# Nanobody replacements against a bacterial anti-sigma factor antagonist

Target, a bacterial anti-sigma factor antagonist (possibly one domain): MEIDFRTEGATLVAIVRGRMDTVNTPAFEKAVTGAIEPETTVLAFDLSGLNYICSAGLRVFLSTGKTLKSRGGQLLLAESGGPVRKVFQISGFFTLFKHFDTLDAALAQA

Starting nanobody: QVQLVESGGRLVQTGGSLRLSCAASGDITSRYTMGWFRQAPGKEREFVAAIILKDGSTYYADSVAGRFTISRDNAKNTVALQMNSLKPEDTAIYYCAALYRAEDWEIEEYWGQGTQVTVSS

The two are predicted to dock like this:
């Protein structure tokens, strides 16, 4: 699993590729928490390259989203598909996080 | 506070059919999603099928779409998985799950003990 960060305007963008499993989720959490700065309010995930997610991975999204919400910000999901999109649907993620078909659409809402 | 008991797993031949059942007890509400996951040896547990109790919406992994059907029984808190056109790749331990929706920034999950499905060639 690989994750890259960049800034698009005021939005932090996280680009995730590969599989998020029980073994690599701690590294994912560390990378995300390390990339979020005190002034960060919007974090958008490009999930087009994410092919699998485990329960621990879902919990990192929840904790990160809660942190951003507590500072008046938001966590946006973009381009999820296949088994990952289905896991987000059944876990109720789309009632908590806005999901966009494209990263450009997520950035337009930011 | 939710207990899940699976039944119905056994050995079947390629192309065969099998029906799994999951009985849930405890405080199941419309906030839960119920479903099936499976785990083959040496692999991570993977999503198979789910039904959202609030509205009855169903979801399937691409690998089983059109072959498997999840349904609720007329009896409360019972979910079934009808598996048709079985393939050796469907061999796995099948787990029933109940997922508490993450409306409160939390996710709670309950799992059954699993039932073995073996598809022989």
């Amino acid at each position: 699993m690989e994750i890259d960060f960049r800034t698009e305007g005021a939005t932090l963008v996280a680009i995730v590729r590969g599989r998020m499993d029980t073994v690599n989720t701690p590294a994912f959490e560390k990378a995300v928490t390390g990339a979020i700065e005190p002034e960060t309010t919007v974090l958008a995930f490009d999930l087009s390259g994410l092919n699998y997610i485990c329960s621990a991975g879902l919990r990192v999204f929840l904790s990160t989203g809660k942190t951003l919400k507590s500072r008046g910000g938001q966590l946006l999901l973009a381009e999820s598909g296949g088994p990952v999109r289905k896991v987000f649907q059944i876990s109720g993620f789309f009632t908590l996080f806005k999901h966009f078909d494209t990263l450009d659409a997520a950035l337009a809402q930011a | 506070q939710v207990q899940l008991v699976e039944s119905g797993g056994r050995l079947v031949q390629t192309g065969g059919s099998l029906r799994l059942s999951c009985a849930a007890s405890g405080d199941i509400t419309s906030r839960y999603t119920m479903g099936w996951f499976r785990q083959a040896p040496g692999k991570e547990r993977e999503f198979v099928a789910a039904i959202i109790l609030k509205d009855g919406s169903t979801y399937y992994a691409d690998s089983v779409a059109g072959r498997f059907t999840i349904s609720r029984d007329n009896a409360k808190n019972t979910v079934a998985l009808q598996m048709n056109s079985l393939k050796p790749e469907d061999t796995a331990i099948y787990y029933c799950a109940a997922l508490y929706r993450a409306e409160d920034w939390e996710i709670e999950e309950y799992w059954g003990q699993g039932t073995q499905v073996t598809v022989s060639s």

The site is mostly helical. Target L58, L62, F93 and L96 offer hydrophobic surface, with basic R59, K66 and K69 nearby, while another stretch runs from K86 through I90 to G92. Initially, the binder's CDR1, CDR2 and framework gather around target I90, and CDR3 covers target L62.

Numbering is sequential along each chain. All structures and binding effects here come from computation, not measurement. Each round modifies the working design, the best so far, and only improvements carry forward.

## CDR1 and the CDR3 loop

Round 1 makes T33→S and I107→M. Binder T33 hydrogen-bonds to the target's I90 backbone, and binder I107 lies against target L58, R59 and L62. The variant is predicted to perform better than the start and becomes the working design. S33 keeps the hydrogen bond, M107 keeps the packing but lacks I107's backbone bond to target R59, and binder Y32 now reaches target I90, S91 and G92. That added coverage may explain the gain.

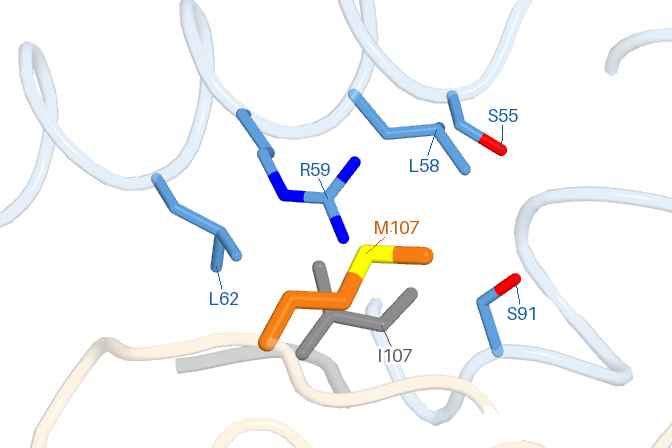
I107→M near target L58, R59 and L62, with the old side chain gray, the new one orange and target residues blue. In every panel, a dashed line is a polar contact in that particular model; the text goes by what most predictions agree on, which may be fewer bonds.

Round 2 makes L99→I, R101→W and D104→P. Binder L99 touches target I90, R101 grazes target S91 and T95, and D104 grazes target K66. This variant is predicted to bind more strongly, so all three carry forward. I99 moves to target S91, P104 has no lasting contact, and M107 stops packing against target R59 but has a backbone bond to it. W101 meets target L62, F93 and L96 and hydrogen-bonds to the S91 backbone. Burying its ring plausibly helps, though the replacements are not separated.

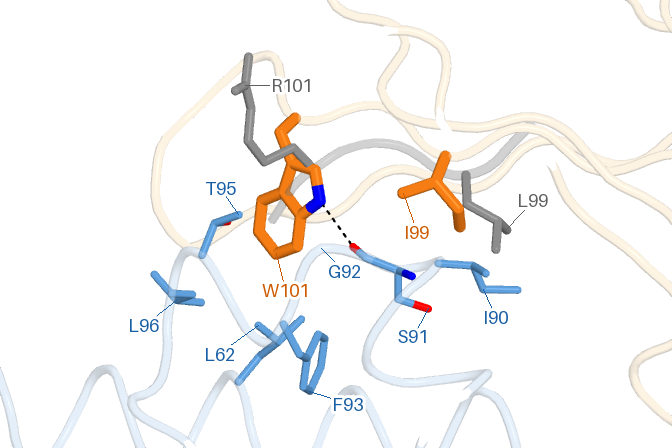
R101→W and L99→I near target L62, S91, F93 and L96.

Round 3 makes R31→L, A102→L and M107→I. Of these binder residues, only M107 steadily touches the target, at L58, R59 and L62. The computed verdict is greatly reduced binding. Neither leucine finds a partner, and I107 retains only target L62. Binder W101 trades target L62 and F93 for G92, and binder Y59 loses a hydrogen bond to target Q89, suggesting a wider disturbance.

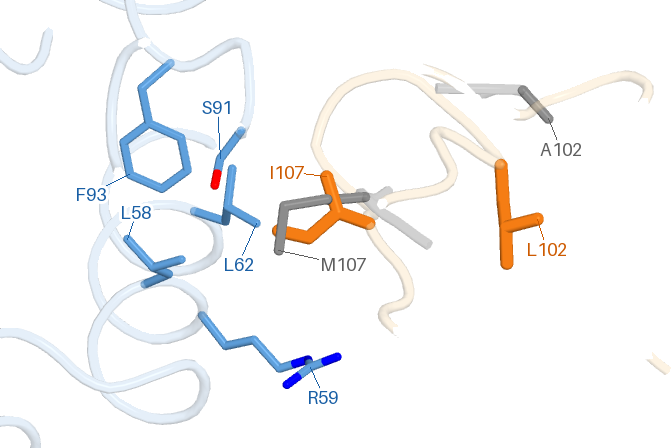
M107→I and A102→L near target L58, R59 and L62.

Round 4 makes S33→W and E106→D. Binder S33 bonds to the target's I90 backbone, and E106 forms a salt bridge with target K66. For predicted binding, the pair is very harmful. No reliable pose emerges. Tryptophan may crowd target I90, or the shorter acid may reach K66 poorly.

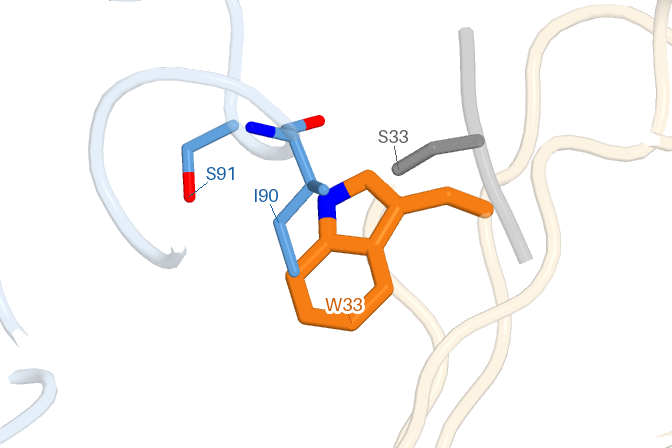
S33→W beside target I90 and S91.

Round 5 makes I99→A, W105→M and M107→T. Binder I99 touches target S91, W105 spans target G65, K66, K69, L96 and F97, and M107 covers target L58 and L62. Binding drops sharply, per the model. The placement is uncertain, but shrinking three hydrophobic side chains likely sacrifices buried surface.

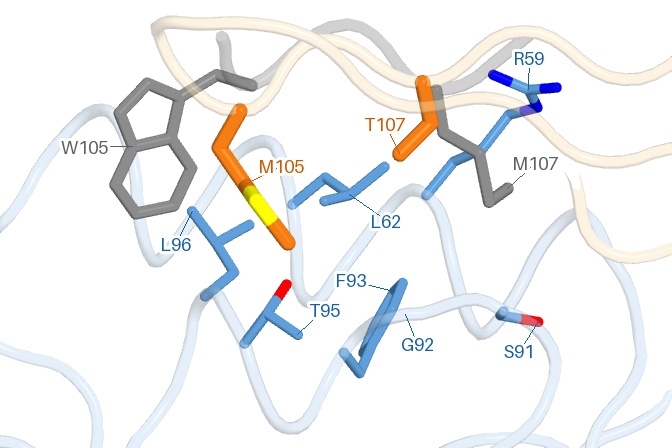
W105→M and M107→T laid onto the earlier pose, near target R59, L62, F93 and L96.

## CDR2 and CDR3 around target Q89 to S91

Round 6 makes Y59→F, I99→M and M107→L. Binder Y59 rests on target Q89 and I90 and hydrogen-bonds to Q89. I99 touches target S91, and M107 target L58 and L62. The variant is predicted to perform far worse than the working design. F59 and M99 preserve their packing, but the Q89 bond goes, and L107 keeps only its backbone bond to target R59. Both losses may contribute.

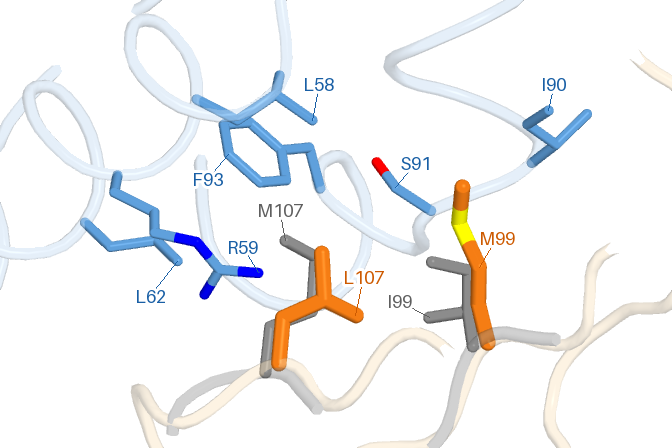
M107→L and I99→M near target L58, L62 and S91.

Round 7 makes Y59→F, I99→L and W101→Y. Binder Y59 bonds to target Q89, I99 touches target S91, and W101 covers target L62, F93 and L96. This variant is expected to bind much less strongly. F59 lacks the bonding hydroxyl, and L99 returns to target I90. Y101 touches target S91, G92 and L96 and hydrogen-bonds to T95, which seems poor compensation for leaving L62 and F93.

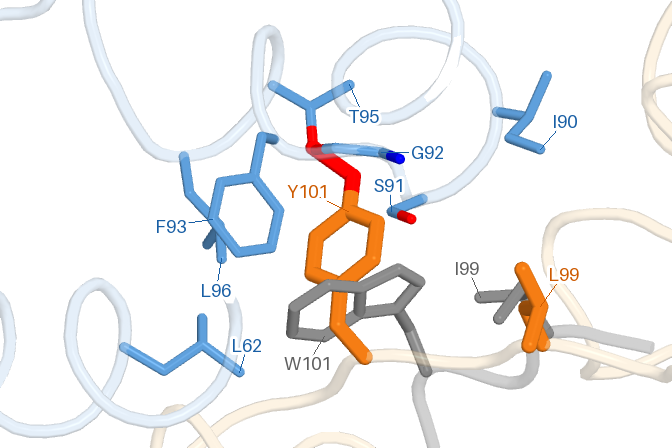
W101→Y and I99→L near target L62, I90, F93 and T95.

Round 8 makes Y32→S and Y59→I. Binder Y32 covers target I90 to G92, and Y59 target Q89 and I90. The modelled verdict is reduced binding. S32 falls out of contact, while I59 touches target K86, Q89 and I90 without a hydrogen bond. Binder M107 regains packing on target R59, apparently too little to offset both tyrosines.

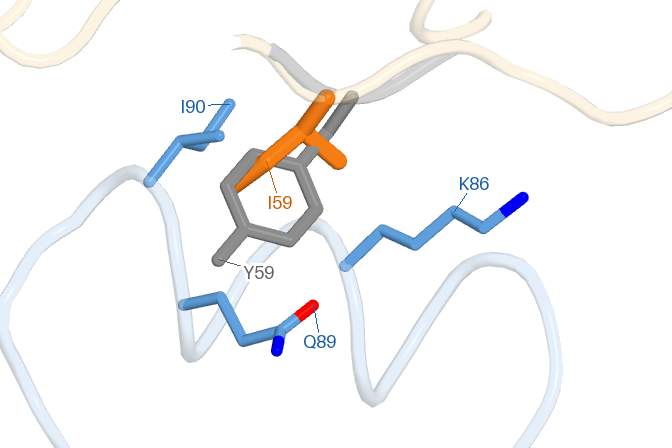
Y59→I beside target K86, Q89 and I90.

## The polar rim and neighboring loops

Round 9 makes E106→Q and M107→I. Binder E106 pairs with target K66, and M107 lies on target L58 and L62. For computed binding, the combination is very harmful. Neutral Q106 loses its partner, I107 misses target L58, and binder Y59's bond to target Q89 disappears. Lost charge pairing and packing probably both matter.

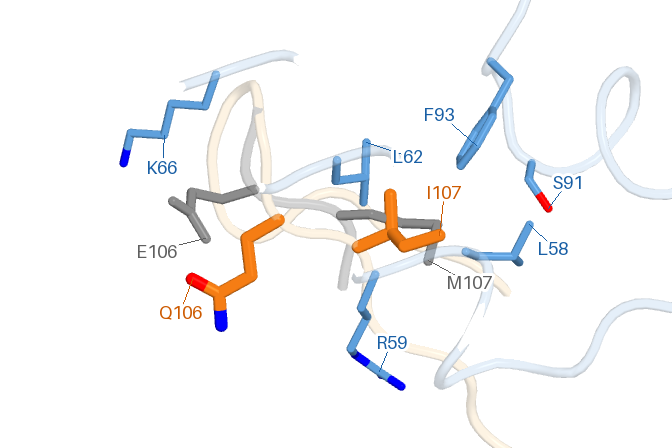
M107→I and E106→Q near target L58, L62 and K66.

Round 10 makes Y59→G and E109→D. Binder Y59 engages target Q89 and I90, while E109 hydrogen-bonds to target S55 and forms a salt bridge with target R59. Modelled binding drops. D109 preserves both interactions and G59 makes none, so the missing tyrosine is the likelier cause.

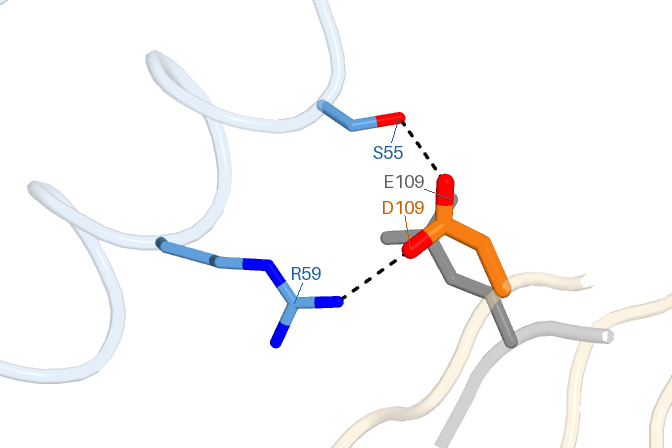
E109→D beside target S55 and R59.

Round 11 makes S33→L, I52→Y and Y59→N. All three original binder residues contact target I90. The variant is predicted to perform far worse than the working design. It docks differently: binder L33 touches target I90 and S91, binder Y52 meets target L62 and S91, and binder N59 bonds to the target's S91 and G92 backbone beside L96. Extra bulk around I90 may force this rearrangement.

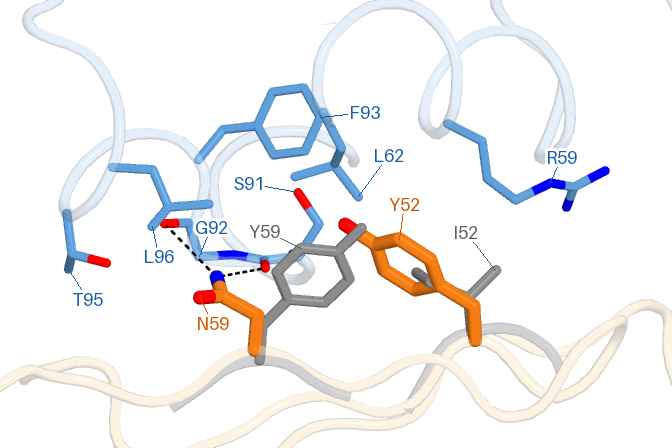
Y59→N and I52→Y near target L62, S91, G92 and L96, with the old binder laid onto the new pose.

Round 12 makes S33→G, I99→V and E109→P. Binder S33 bonds to target I90, I99 touches target S91, and E109 holds target S55 and R59. This variant is predicted to bind much less strongly. Its pose is unresolved, but glycine and proline cannot supply the former side-chain bonds.

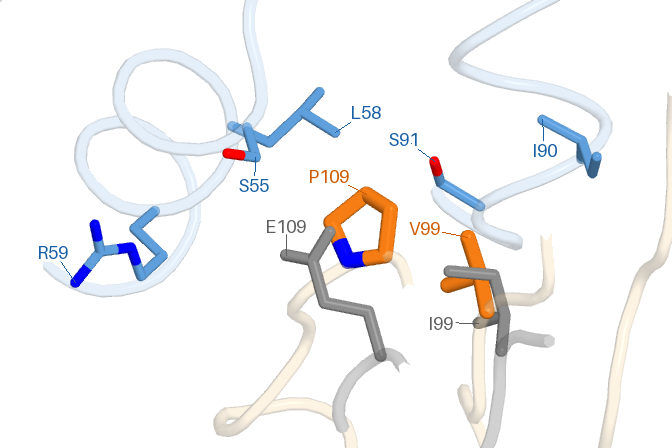
I99→V and E109→P near target S55, R59 and S91.

## Target I90 to G92 and the L62 helix

Round 13 makes Y32→T, Y59→T and M107→G. The two binder tyrosines together cover target Q89 to G92, and M107 covers target L58 and L62. The predicted verdict is greatly reduced binding. No dependable pose forms, plausibly because three large contact residues shrink at once.

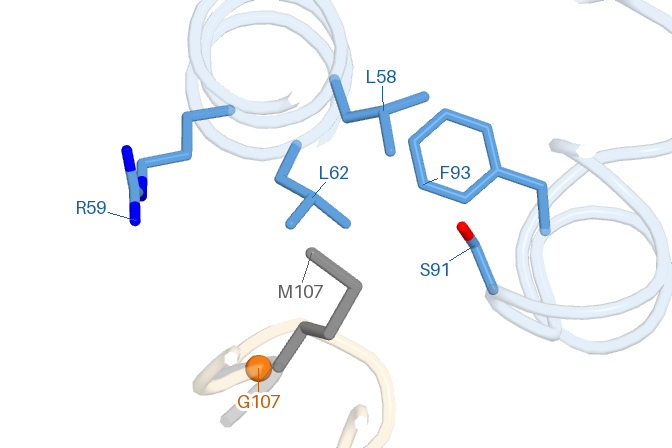
M107→G near target L58, R59 and L62.

Round 14 makes D55→S and M107→L. Binder D55 has no stable contact, while M107 rests on target L58 and L62. For expected binding, the pair is harmful. Binder S55 stays unengaged. L107 keeps the backbone bond to target R59 but trades both target leucines for S91, suggesting that unbranched methionine fits them better.

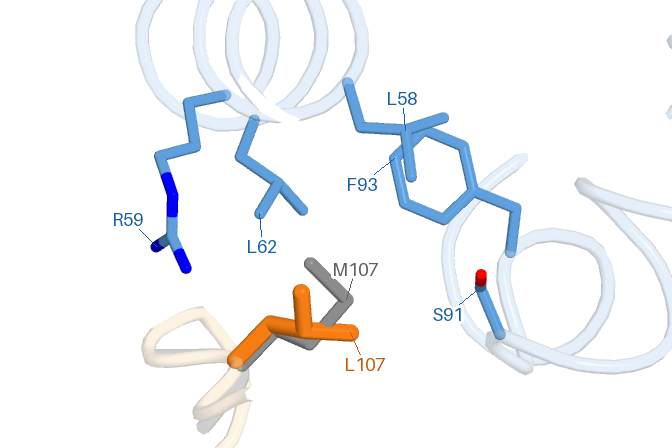
M107→L near target L58, L62 and S91.

Round 15 makes Y32→Q, I52→F and W101→S. Binder Y32 and I52 meet target I90, and W101 covers target L62, F93 and L96. Binding falls steeply, per the model. No trustworthy pose results, and removing two contacting aromatic rings is a plausible cause.

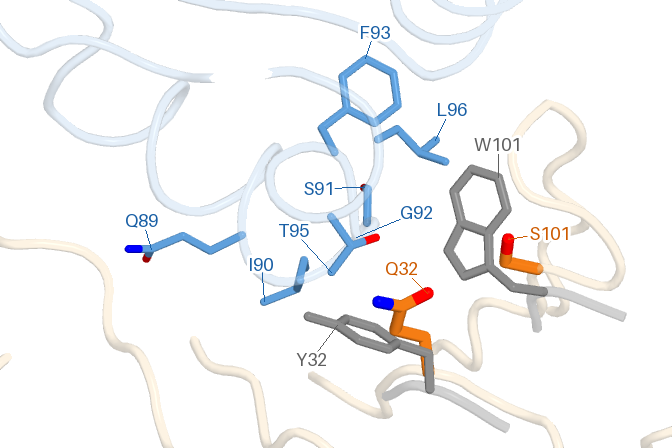
Y32→Q and W101→S near target I90, S91, F93 and L96.

Round 16 makes Y32→W, S33→A and E109→P. Binder Y32 covers target I90 to G92, S33 bonds to target I90, and E109 holds target S55 and R59. The variant is predicted to perform far worse than the working design. Its placement is unclear. Losing the hydroxyl and the acid could suffice, so tryptophan's own effect is unknown.

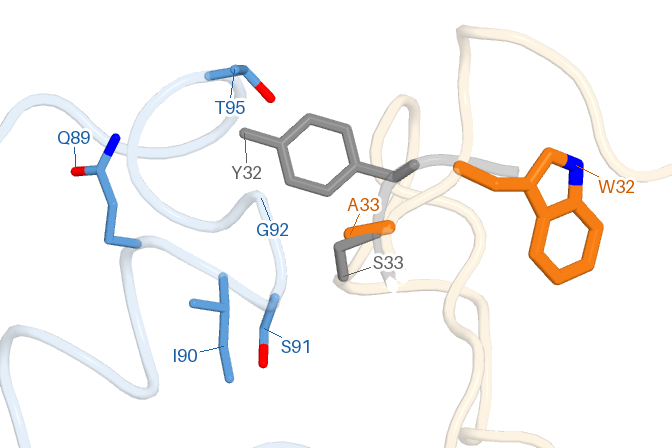
Y32→W and S33→A laid onto the earlier pose, near target I90, S91 and G92.

Round 17 makes Y32→K and I52→F. Binder Y32 and I52 both lean on target I90. This variant is expected to bind much less strongly. There is no convincing pose. Lysine may suit this uncharged surface poorly, and phenylalanine may crowd it.

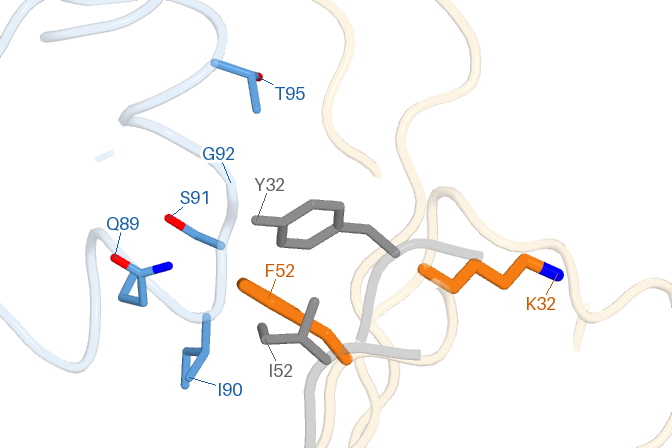
Y32→K and I52→F near target I90, S91 and G92.

Round 18 makes Y32→A, E106→Q and M107→Q. Binder Y32 covers target I90 to G92, E106 pairs with target K66, and M107 touches target L58 and L62. The computed verdict is greatly reduced binding. The pose is again uncertain, possibly because a ring, a charge and a hydrophobic contact all go.

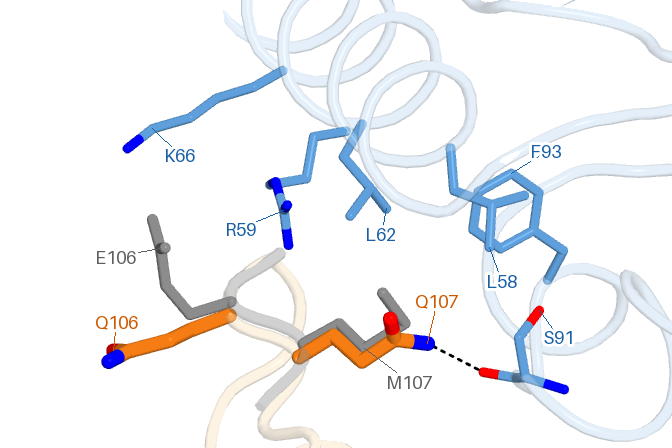
M107→Q and E106→Q near target L58, L62 and K66.

## The resulting interface

The best design comes from round 2 and carries T33→S, L99→I, R101→W, D104→P and I107→M. It is predicted to bind far better than the start, with a confidently modelled interface.

Its sequence: QVQLVESGGRLVQTGGSLRLSCAASGDITSRYSMGWFRQAPGKEREFVAAIILKDGSTYYADSVAGRFTISRDNAKNTVALQMNSLKPEDTAIYYCAAIYWAEPWEMEEYWGQGTQVTVSS

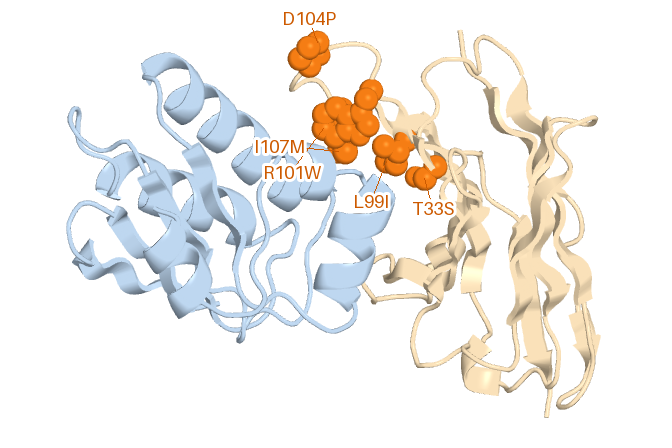
The whole final complex, with the target pale blue, the binder pale orange and side chains that differ from the start as orange spheres.

Because replacements come in groups, individual preferences are inferences. Around target I90, the predictions favor close packing from binder Y32, F37, F47, A50, I52 and Y59, with a small hydroxyl residue at binder 33 and Y59's hydrogen bond to target Q89. Binder I99 sits against neighboring target S91.

Over the hydrophobic patch, they favor tryptophans at binder 101 and 105, covering target L62, F93, L96 and F97, and methionine at binder 107 for target L58 and L62. At the rim, they favor acids at binder 62, 106 and 109, facing target K86, K66 and R59 respectively.

The changes to avoid, by these predictions, are added bulk at binder 33 or 52, shrinking the contacting aromatics, branched or polar substitutes for M107, and removing the charge at binder 106 or 109.